The starting design was a 125-residue nanobody (VHH) directed at an anti-sigma factor antagonist from unclassified Acidobacteriota, and the modelling could not say with confidence how it sat on that target. All structures and outcomes here are computational: each verdict came from assessing a predicted interface, with no assay behind it.

Target sequence: MKIDVRVRGGVQILDVEGKITIGRGDVALREAVQQQLAGGATRLLINLKDVSTIDSSGVGELVSAYTTVTNRGGKLKLVNLPPKVNDILQITQLITVFETFNDEEEAIGSF

Starting nanobody: QVQLVETGGGLVQAGGSLRLSCAASGRTFSRDIMAWFRQAPGTEREFVALIWWVGLPQYADSVKGRFVISRDNDKNMAYLQMNSLKSEDTAIYYCGALGGENLLYPRAPEFYDYWGQGTQVTVSS

Structure prediction before any mutation:
Amino acid sequence: MKIDVRVRGGVQILDVEGKITIGRGDVALREAVQQQLAGGATRLLINLKDVSTIDSSGVGELVSAYTTVTNRGGKLKLVNLPPKVNDILQITQLITVFETFNDEEEAIGSF
Amino acid sequence: QVQLVETGGGLVQAGGSLRLSCAASGRTFSRDIMAWFRQAPGTEREFVALIWWVGLPQYADSVKGRFVISRDNDKNMAYLQMNSLKSEDTAIYYCGALGGENLLYPRAPEFYDYWGQGTQVTVSS
């Protein structure tokens, strides 16, 4: 799994590519979020456009990331959910927890 | 060996309160969902409340606003504060733990790896 960070309008955008699954994928997501917070970031946008799959461990890391950012007074939002990821958030009833967008500019403007 | 033990059940009048506790042992549950389910005679075990290991709770509609779930990860404890109890809350209450690959279905009792023996809650008029 690969994560690139971009900064636009004071928002840290994490471009995630590959699998958010048990082992390397879930750990990589956790570490990337922690690095942004350690650097002082308070506005994080996770871009899921190129995510191929997510398992229950990956869902747990999304919840953990959201809660960690929120507890520190920040905001974490999602953009470009693939249909499978959206379906999984519906099944787990976590879709109401996250703010989600289909357009990066709209997401950035919402901070 | 892994064990979940519920305590705090009993007889209470309608409108009253009870606090259930779930003591977990045999391993750490710091990456598990902890949950409460209940079962009345002649019914299937139904979801009541769950809490993710980072403190994010979810509730069944029937108990929302009356019940509060919490957990203490350092003590391997989960709690269910039940307020404004009604006769339809009468049931055996079970504590469960869900981890690993099954996290996608946290309200479905068949996917839970661990269960306690249950504690009876009886609400009388």

Residues are numbered sequentially along each chain, not by an antibody scheme. Each mutant was made from, and compared with, the best design so far, called the baseline.

## Mutant 1: W52->F + W53->Y + Y105->S

When W52->F + W53->Y + Y105->S was introduced, the predicted complex was weaker. The neighbouring CDR2 tryptophans became smaller aromatics, and CDR3 traded a ring for a short hydroxyl side chain. Losing nonpolar surface may have hurt, but neither design had a reliable pose to check that against.

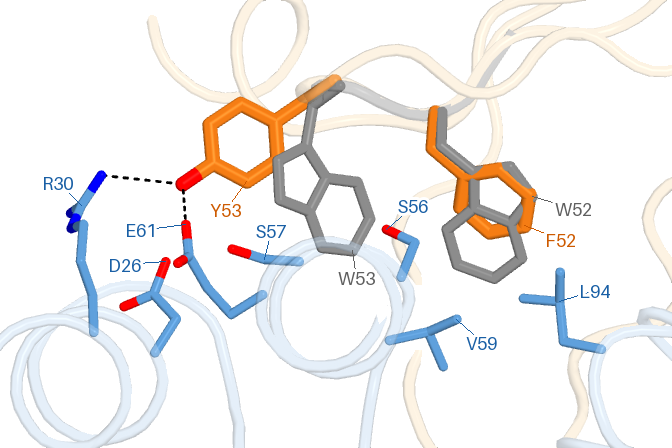
W52->F + W53->Y near target S56, V59, E61 and L94, with the old binder laid onto the new pose, old side chains gray, new ones orange and target residues blue. Dashes in these pictures mark polar contacts in a single prediction; the discussion ignores those that don't recur across predictions.

## Mutant 2: W52->R

W52->R rendered the nanobody a weaker predicted binder. A broad aromatic face in CDR2 gave way to a flexible, positively charged chain. The placement remained uncertain, so a preference for a ring here was only an inference.

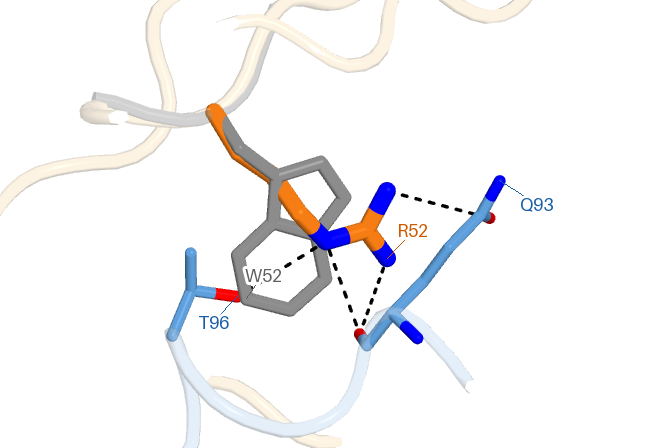
W52->R near target Q93 and T96, with the old binder overlaid on the new pose.

## Mutant 3: W52->F + V54->R + L103->I

The next change was W52->F + V54->R + L103->I, and predicted binding declined. CDR2 received a smaller ring and a charge, while a CDR3 leucine became its isomer. No dependable contacts were available to separate their effects.

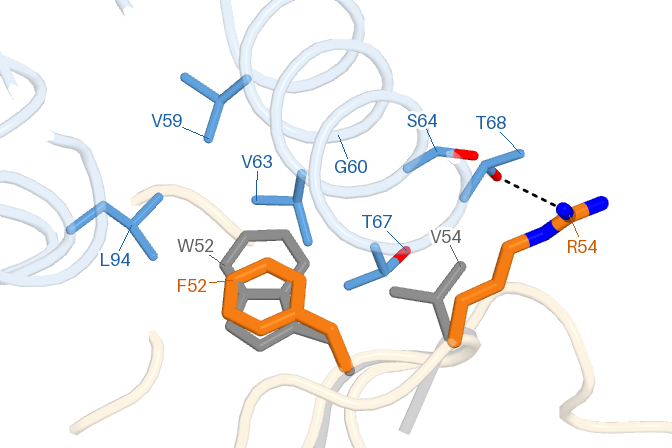
V54->R + W52->F near target V63, S64, T67 and L94.

## Mutant 4: L104->F

L104->F left the modelled hold on the target about as it was. A larger, aromatic hydrophobe at this CDR3 position did not settle the pose, and the baseline kept its leucine.

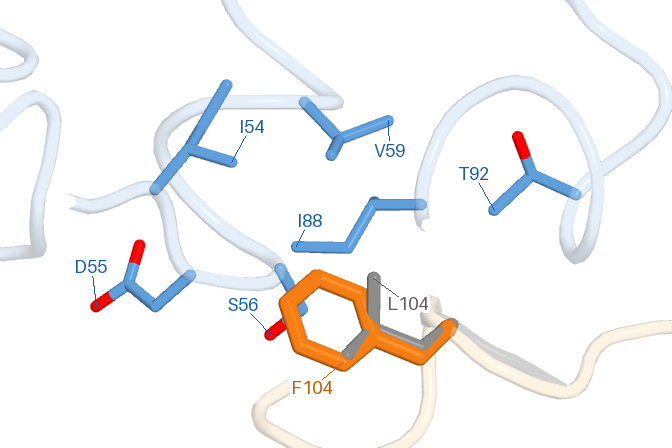
L104->F near target S56, V59, I88 and T92.

## Mutant 5: L56->G + E101->D + L103->P

With L56->G + E101->D + L103->P present, the predicted hold loosened. Glycine removed a hydrophobic side chain from CDR2, while in CDR3 aspartate shortened an acidic one and proline constrained the backbone. Any of these could have disturbed the loops, but the pose was too uncertain to tell.

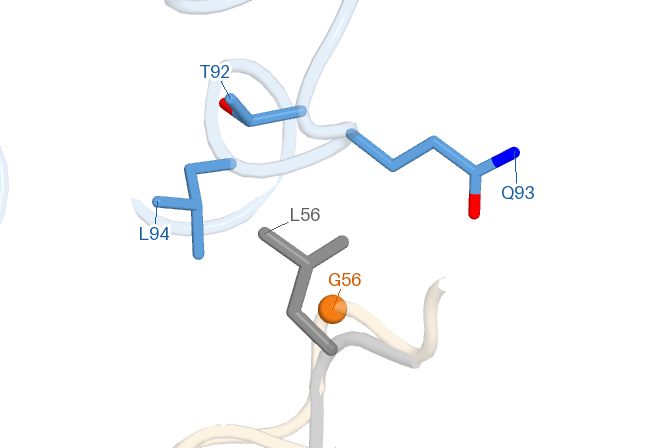
L56->G near target T92, Q93 and L94, with the old binder laid onto the new pose.

## Mutant 6: V54->Y + L56->V + L103->F

When V54->Y + L56->V + L103->F went in, the computed complex was weaker. Both CDR2 and CDR3 gained a ring, and binder position 56 lost some reach. The extra aromatic bulk produced no well-defined interface, and the cause of the decline stayed unresolved.

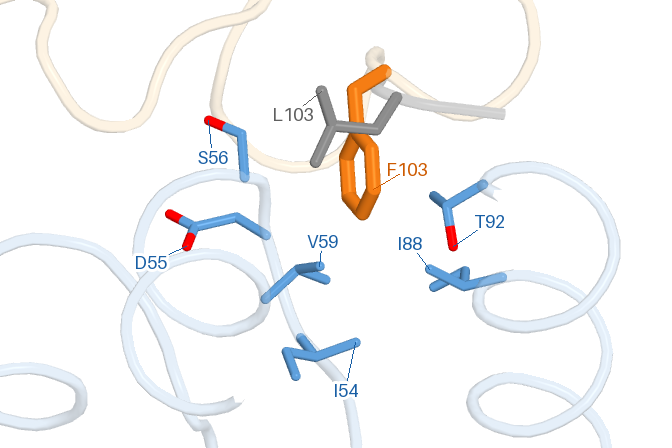
L103->F near target S56, V59 and I88, with the old binder overlaid on the new pose.

## Mutant 7: E101->Q

E101->Q made the nanobody neither clearly stronger nor weaker as a predicted binder. The amide kept glutamate's length without its charge, suggesting that this CDR3 charge mattered little while the pose was unsettled. It was not carried forward.

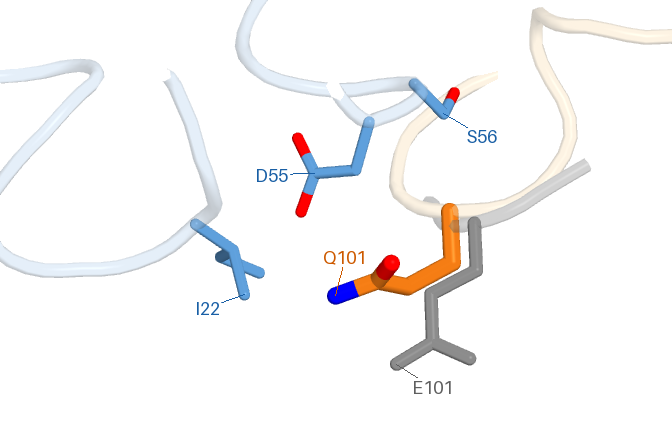
E101->Q near target I22, D55 and S56.

## Mutant 8: L56->R

The substitution L56->R was made, and the outcome was a decline in predicted binding. With no accompanying changes, this suggested that the CDR2 position suited leucine better than a long, charged chain, though there were no trustworthy contacts to confirm why.

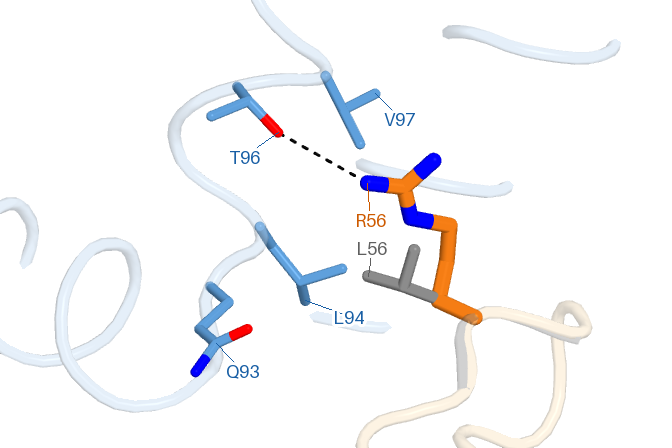
L56->R near target Q93, L94 and V97, with the old binder laid onto the new pose.

## Mutant 9: L104->T

L104->T left the predicted hold roughly level with the baseline and was not kept. This CDR3 position had now accepted both a large aromatic and a small polar residue, so it probably contributed little in the still poorly placed starting design.

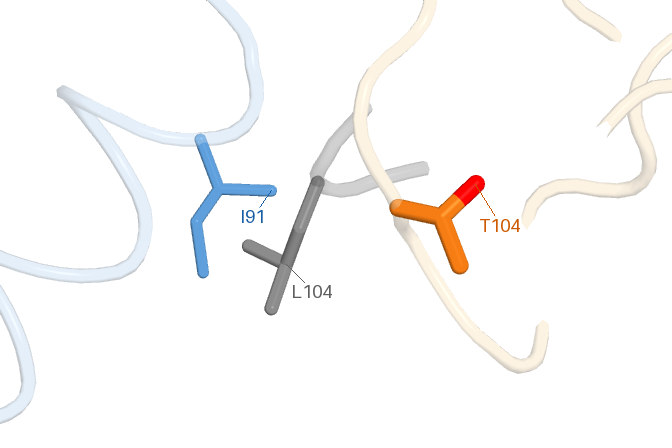
L104->T near target I91, with the old binder overlaid on the new pose.

## Mutant 10: W52->F

With W52->F alone, the modelled hold loosened. The pose was again uncertain, but since arginine had also lost ground here, tryptophan's broad fused rings may have offered something that neither a smaller ring nor a flexible chain could replace.

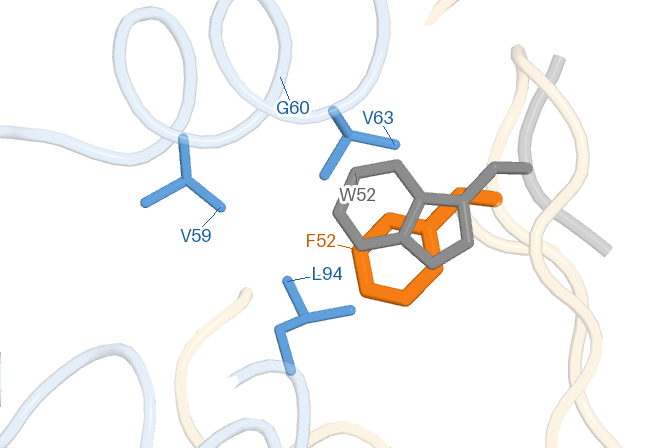
W52->F near target V59, G60, V63 and L94.

## Mutant 11: L103->I

When L103->I was introduced alone, the predicted complex was far tighter, and it became the baseline. The nanobody now had a well-defined pose, with I103 in CDR3 resting against target S56. In CDR2, V54 lay against the target's helical V63, S64 and T67, and binder L56 met target V63 and V97.

Isoleucine branches closer to the backbone than leucine, which may have favored a loop shape that fitted the site. Its contact with a serine hardly explains so large a gain by itself. The same substitution had been in mutant 3, where its companions evidently masked the benefit.

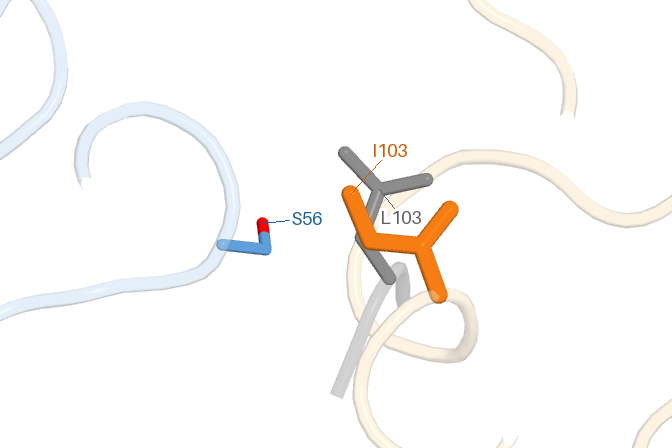
L103->I beside target S56.

## Mutant 12: V54->N + E101->S + Y105->I

V54->N + E101->S + Y105->I rendered the nanobody a far weaker predicted binder. In the baseline, V54 had touched target V63, S64 and T67, Y105 had leaned on target I91, and E101 had only grazed target S56. The mutant could no longer be placed reliably. Disrupted packing at binder position 54 or 105 was plausible, but neither was isolated.

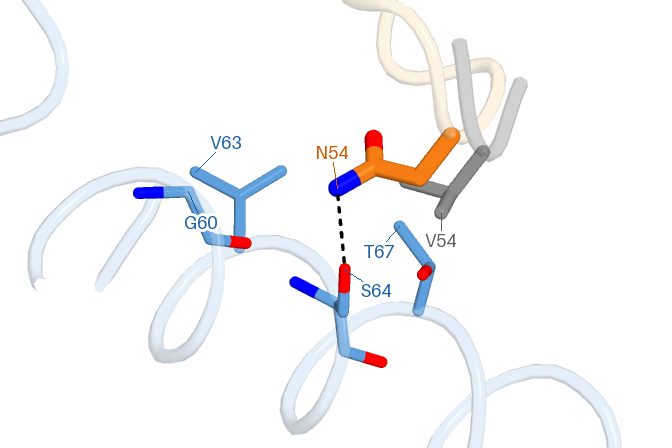
V54->N near target G60, V63, S64 and T67.

## Mutant 13: V54->T + L56->N + Y105->F

The binder received V54->T + L56->N + Y105->F, and predicted binding fell sharply. The defined pose was lost too. Both CDR2 substitutions put polar groups where hydrocarbon had met target V63 and, for L56, target V97. Burying such groups without partners is costly, although removing the hydroxyl of binder Y105, near target I91, could also have mattered.

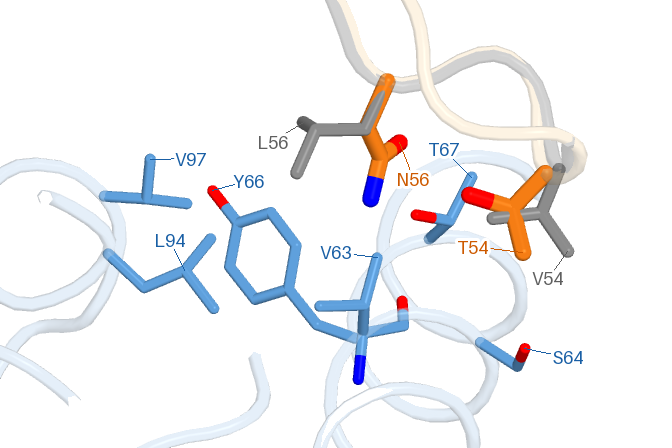
L56->N + V54->T near target V63, T67 and V97, with the mutant laid onto the earlier pose.

## Mutant 14: V54->K

V54->K left the computed hold about where it was. Valine had contacted target V63, S64 and T67, whereas lysine packed only against S64. The position apparently tolerated a long polar side chain, perhaps because its tip could reach solvent. Valine stayed in the baseline.

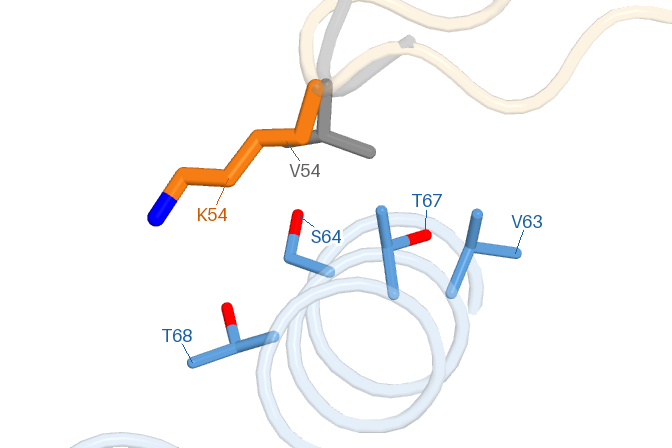
V54->K near target V63, S64, T67 and T68.

## Mutant 15: R31->G + I103->Y + Y105->N

With R31->G + I103->Y + Y105->N present, the predicted hold loosened greatly. R31 in CDR1 had formed a salt bridge with target E61, while I103 and Y105 had rested on target S56 and I91, respectively. No reliable pose survived. Replacing the recently gained isoleucine with a bulky ring was a natural suspect, but the other losses could have shared the blame.

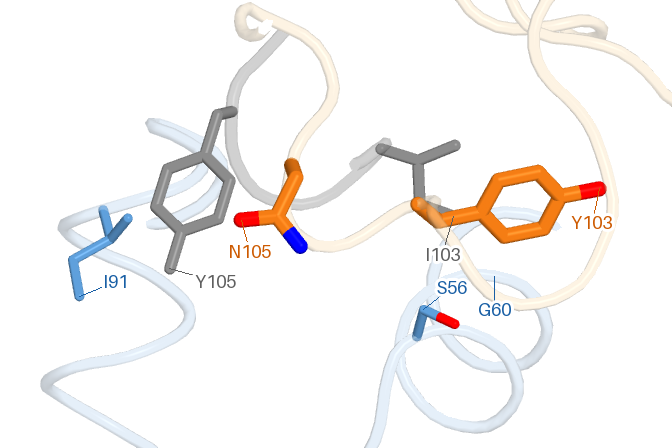
I103->Y + Y105->N near target S56, G60 and I91.

## Mutant 16: W53->V

When W53->V was introduced, the modelled complex was far weaker. This CDR2 tryptophan had lain over target G60, and with valine the placement became uncertain. Glycine leaves an open patch on a helix that a flat ring can cover, and valine was probably too short to do so.

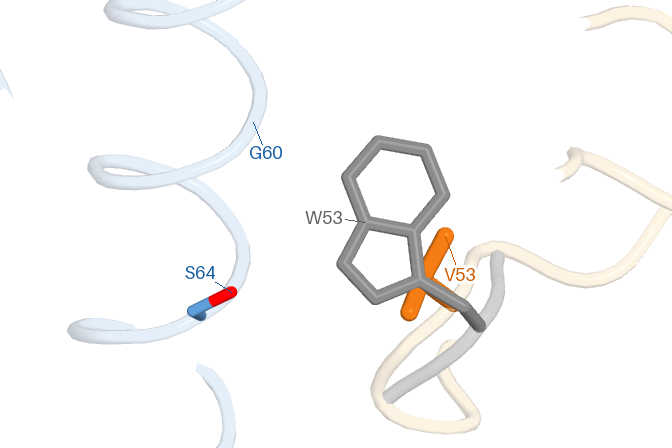
W53->V near target G60 and S64, with the mutant laid onto the earlier pose.

## Mutant 17: L56->P

L56->P made the nanobody a much poorer predicted binder. Leucine had packed against target V63 and V97, whereas proline met target Q93 in a different pose. Proline has less reach and restricts the backbone, and either could have undone that hydrophobic contact. Like the arginine result, this pointed to a preference for leucine here.

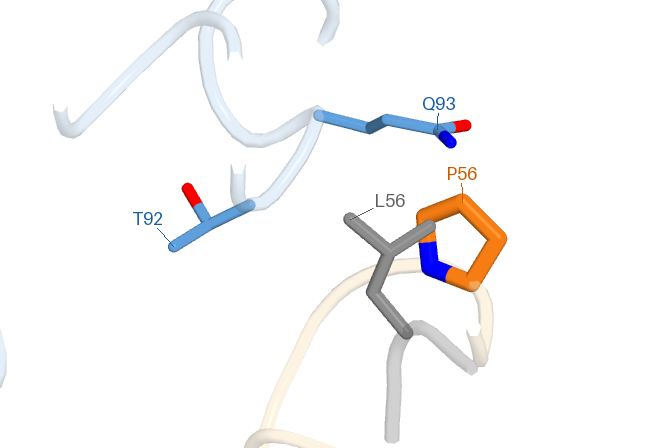
L56->P near target T92 and Q93, with the old binder overlaid on the new pose.

## Mutant 18: V54->Q + G100->L + P106->L

The change V54->Q + G100->L + P106->L was made, and predicted binding improved, giving a new baseline. Q54 kept valine's packing against target V63, S64 and T67 and added hydrogen bonds to target S64 and the backbone of G60. Glutamine seemed suited to this partly polar helix face, with a stem that could pack and an amide that could pair.

In CDR3, G100 and P106 had only brushed target S56 and T92, respectively. L100 now packed against S56 and hydrogen-bonded to it through the binder backbone, while L106 settled against T92. Elsewhere, the salt bridge from R31 to target E61 disappeared, as did the packing of W53 on target G60 and of L104 on target S56. The gains apparently outweighed these losses, but no single substitution could take the credit.

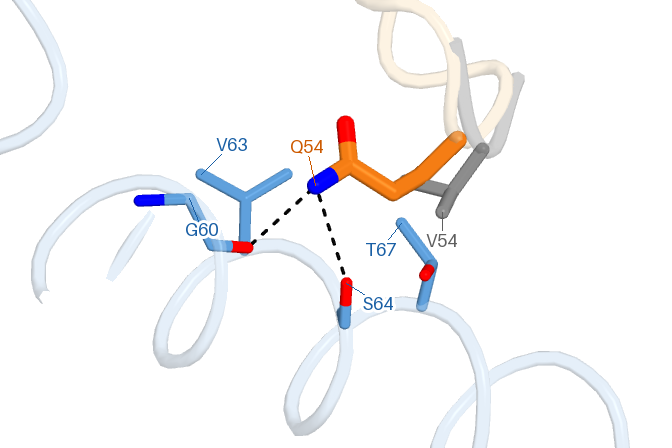
V54->Q beside target G60, V63, S64 and T67.

## Mutant 19: R107->L

R107->L left the predicted hold tighter than the baseline's, and it was kept. Both side chains at this CDR3 position packed against Q93 in a target loop, but binder L104 now also reached target I88. Leucine may have preserved the packing without the cost of partly burying a charge, or let CDR3 seat more closely.

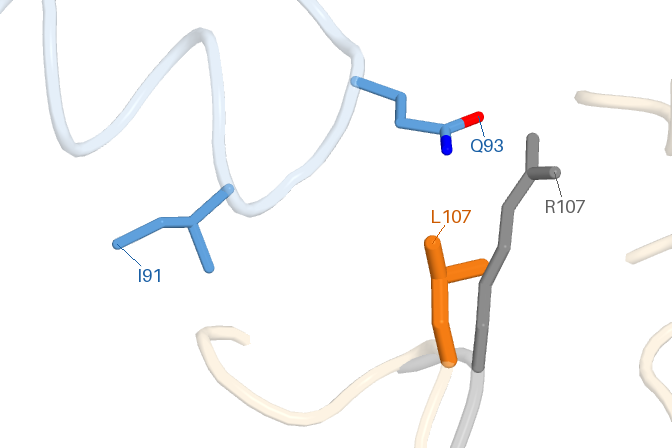
R107->L near target I91 and Q93.

## What the predictions favored

Mutant 19 was the best design overall. It carried V54->Q + G100->L + L103->I + P106->L + R107->L, had a confidently modelled interface, and was predicted to bind far better than the start.

Final nanobody: QVQLVETGGGLVQAGGSLRLSCAASGRTFSRDIMAWFRQAPGTEREFVALIWWQGLPQYADSVKGRFVISRDNDKNMAYLQMNSLKSEDTAIYYCGALGLENILYLLAPEFYDYWGQGTQVTVSS

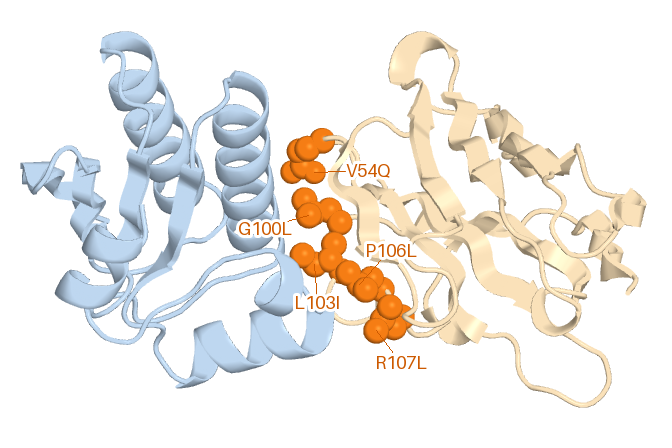
The final complex, with the target pale blue, the binder pale orange and side chains that differ from the start as orange spheres.

The predictions favored mostly hydrophobic coverage of a largely helical site, supported by well-placed hydrogen bonds. In CDR2, that meant tryptophan at 52 against target V63 and L94, and leucine at 56 against target V63, Y66 and V97. Glutamines supplied polar contacts, with Q54 bonding to target G60 and S64, and Q58 to the backbone of target T92 and Q93.

In CDR3, they favored branched aliphatic side chains. L100 met target S56 and S57, and I103 met target S56 and V59, while L104, L106 and L107 met target I88, T92 and Q93, respectively. Isoleucine at 103 had the strongest support from a single substitution.

The predictions argued against phenylalanine or arginine at binder position 52, arginine or proline at 56, and valine at 53, at least while W53 covered target G60. Combinations that put an aromatic or proline at 103, or replaced Y105, also fared worse, although those substitutions were never tested alone.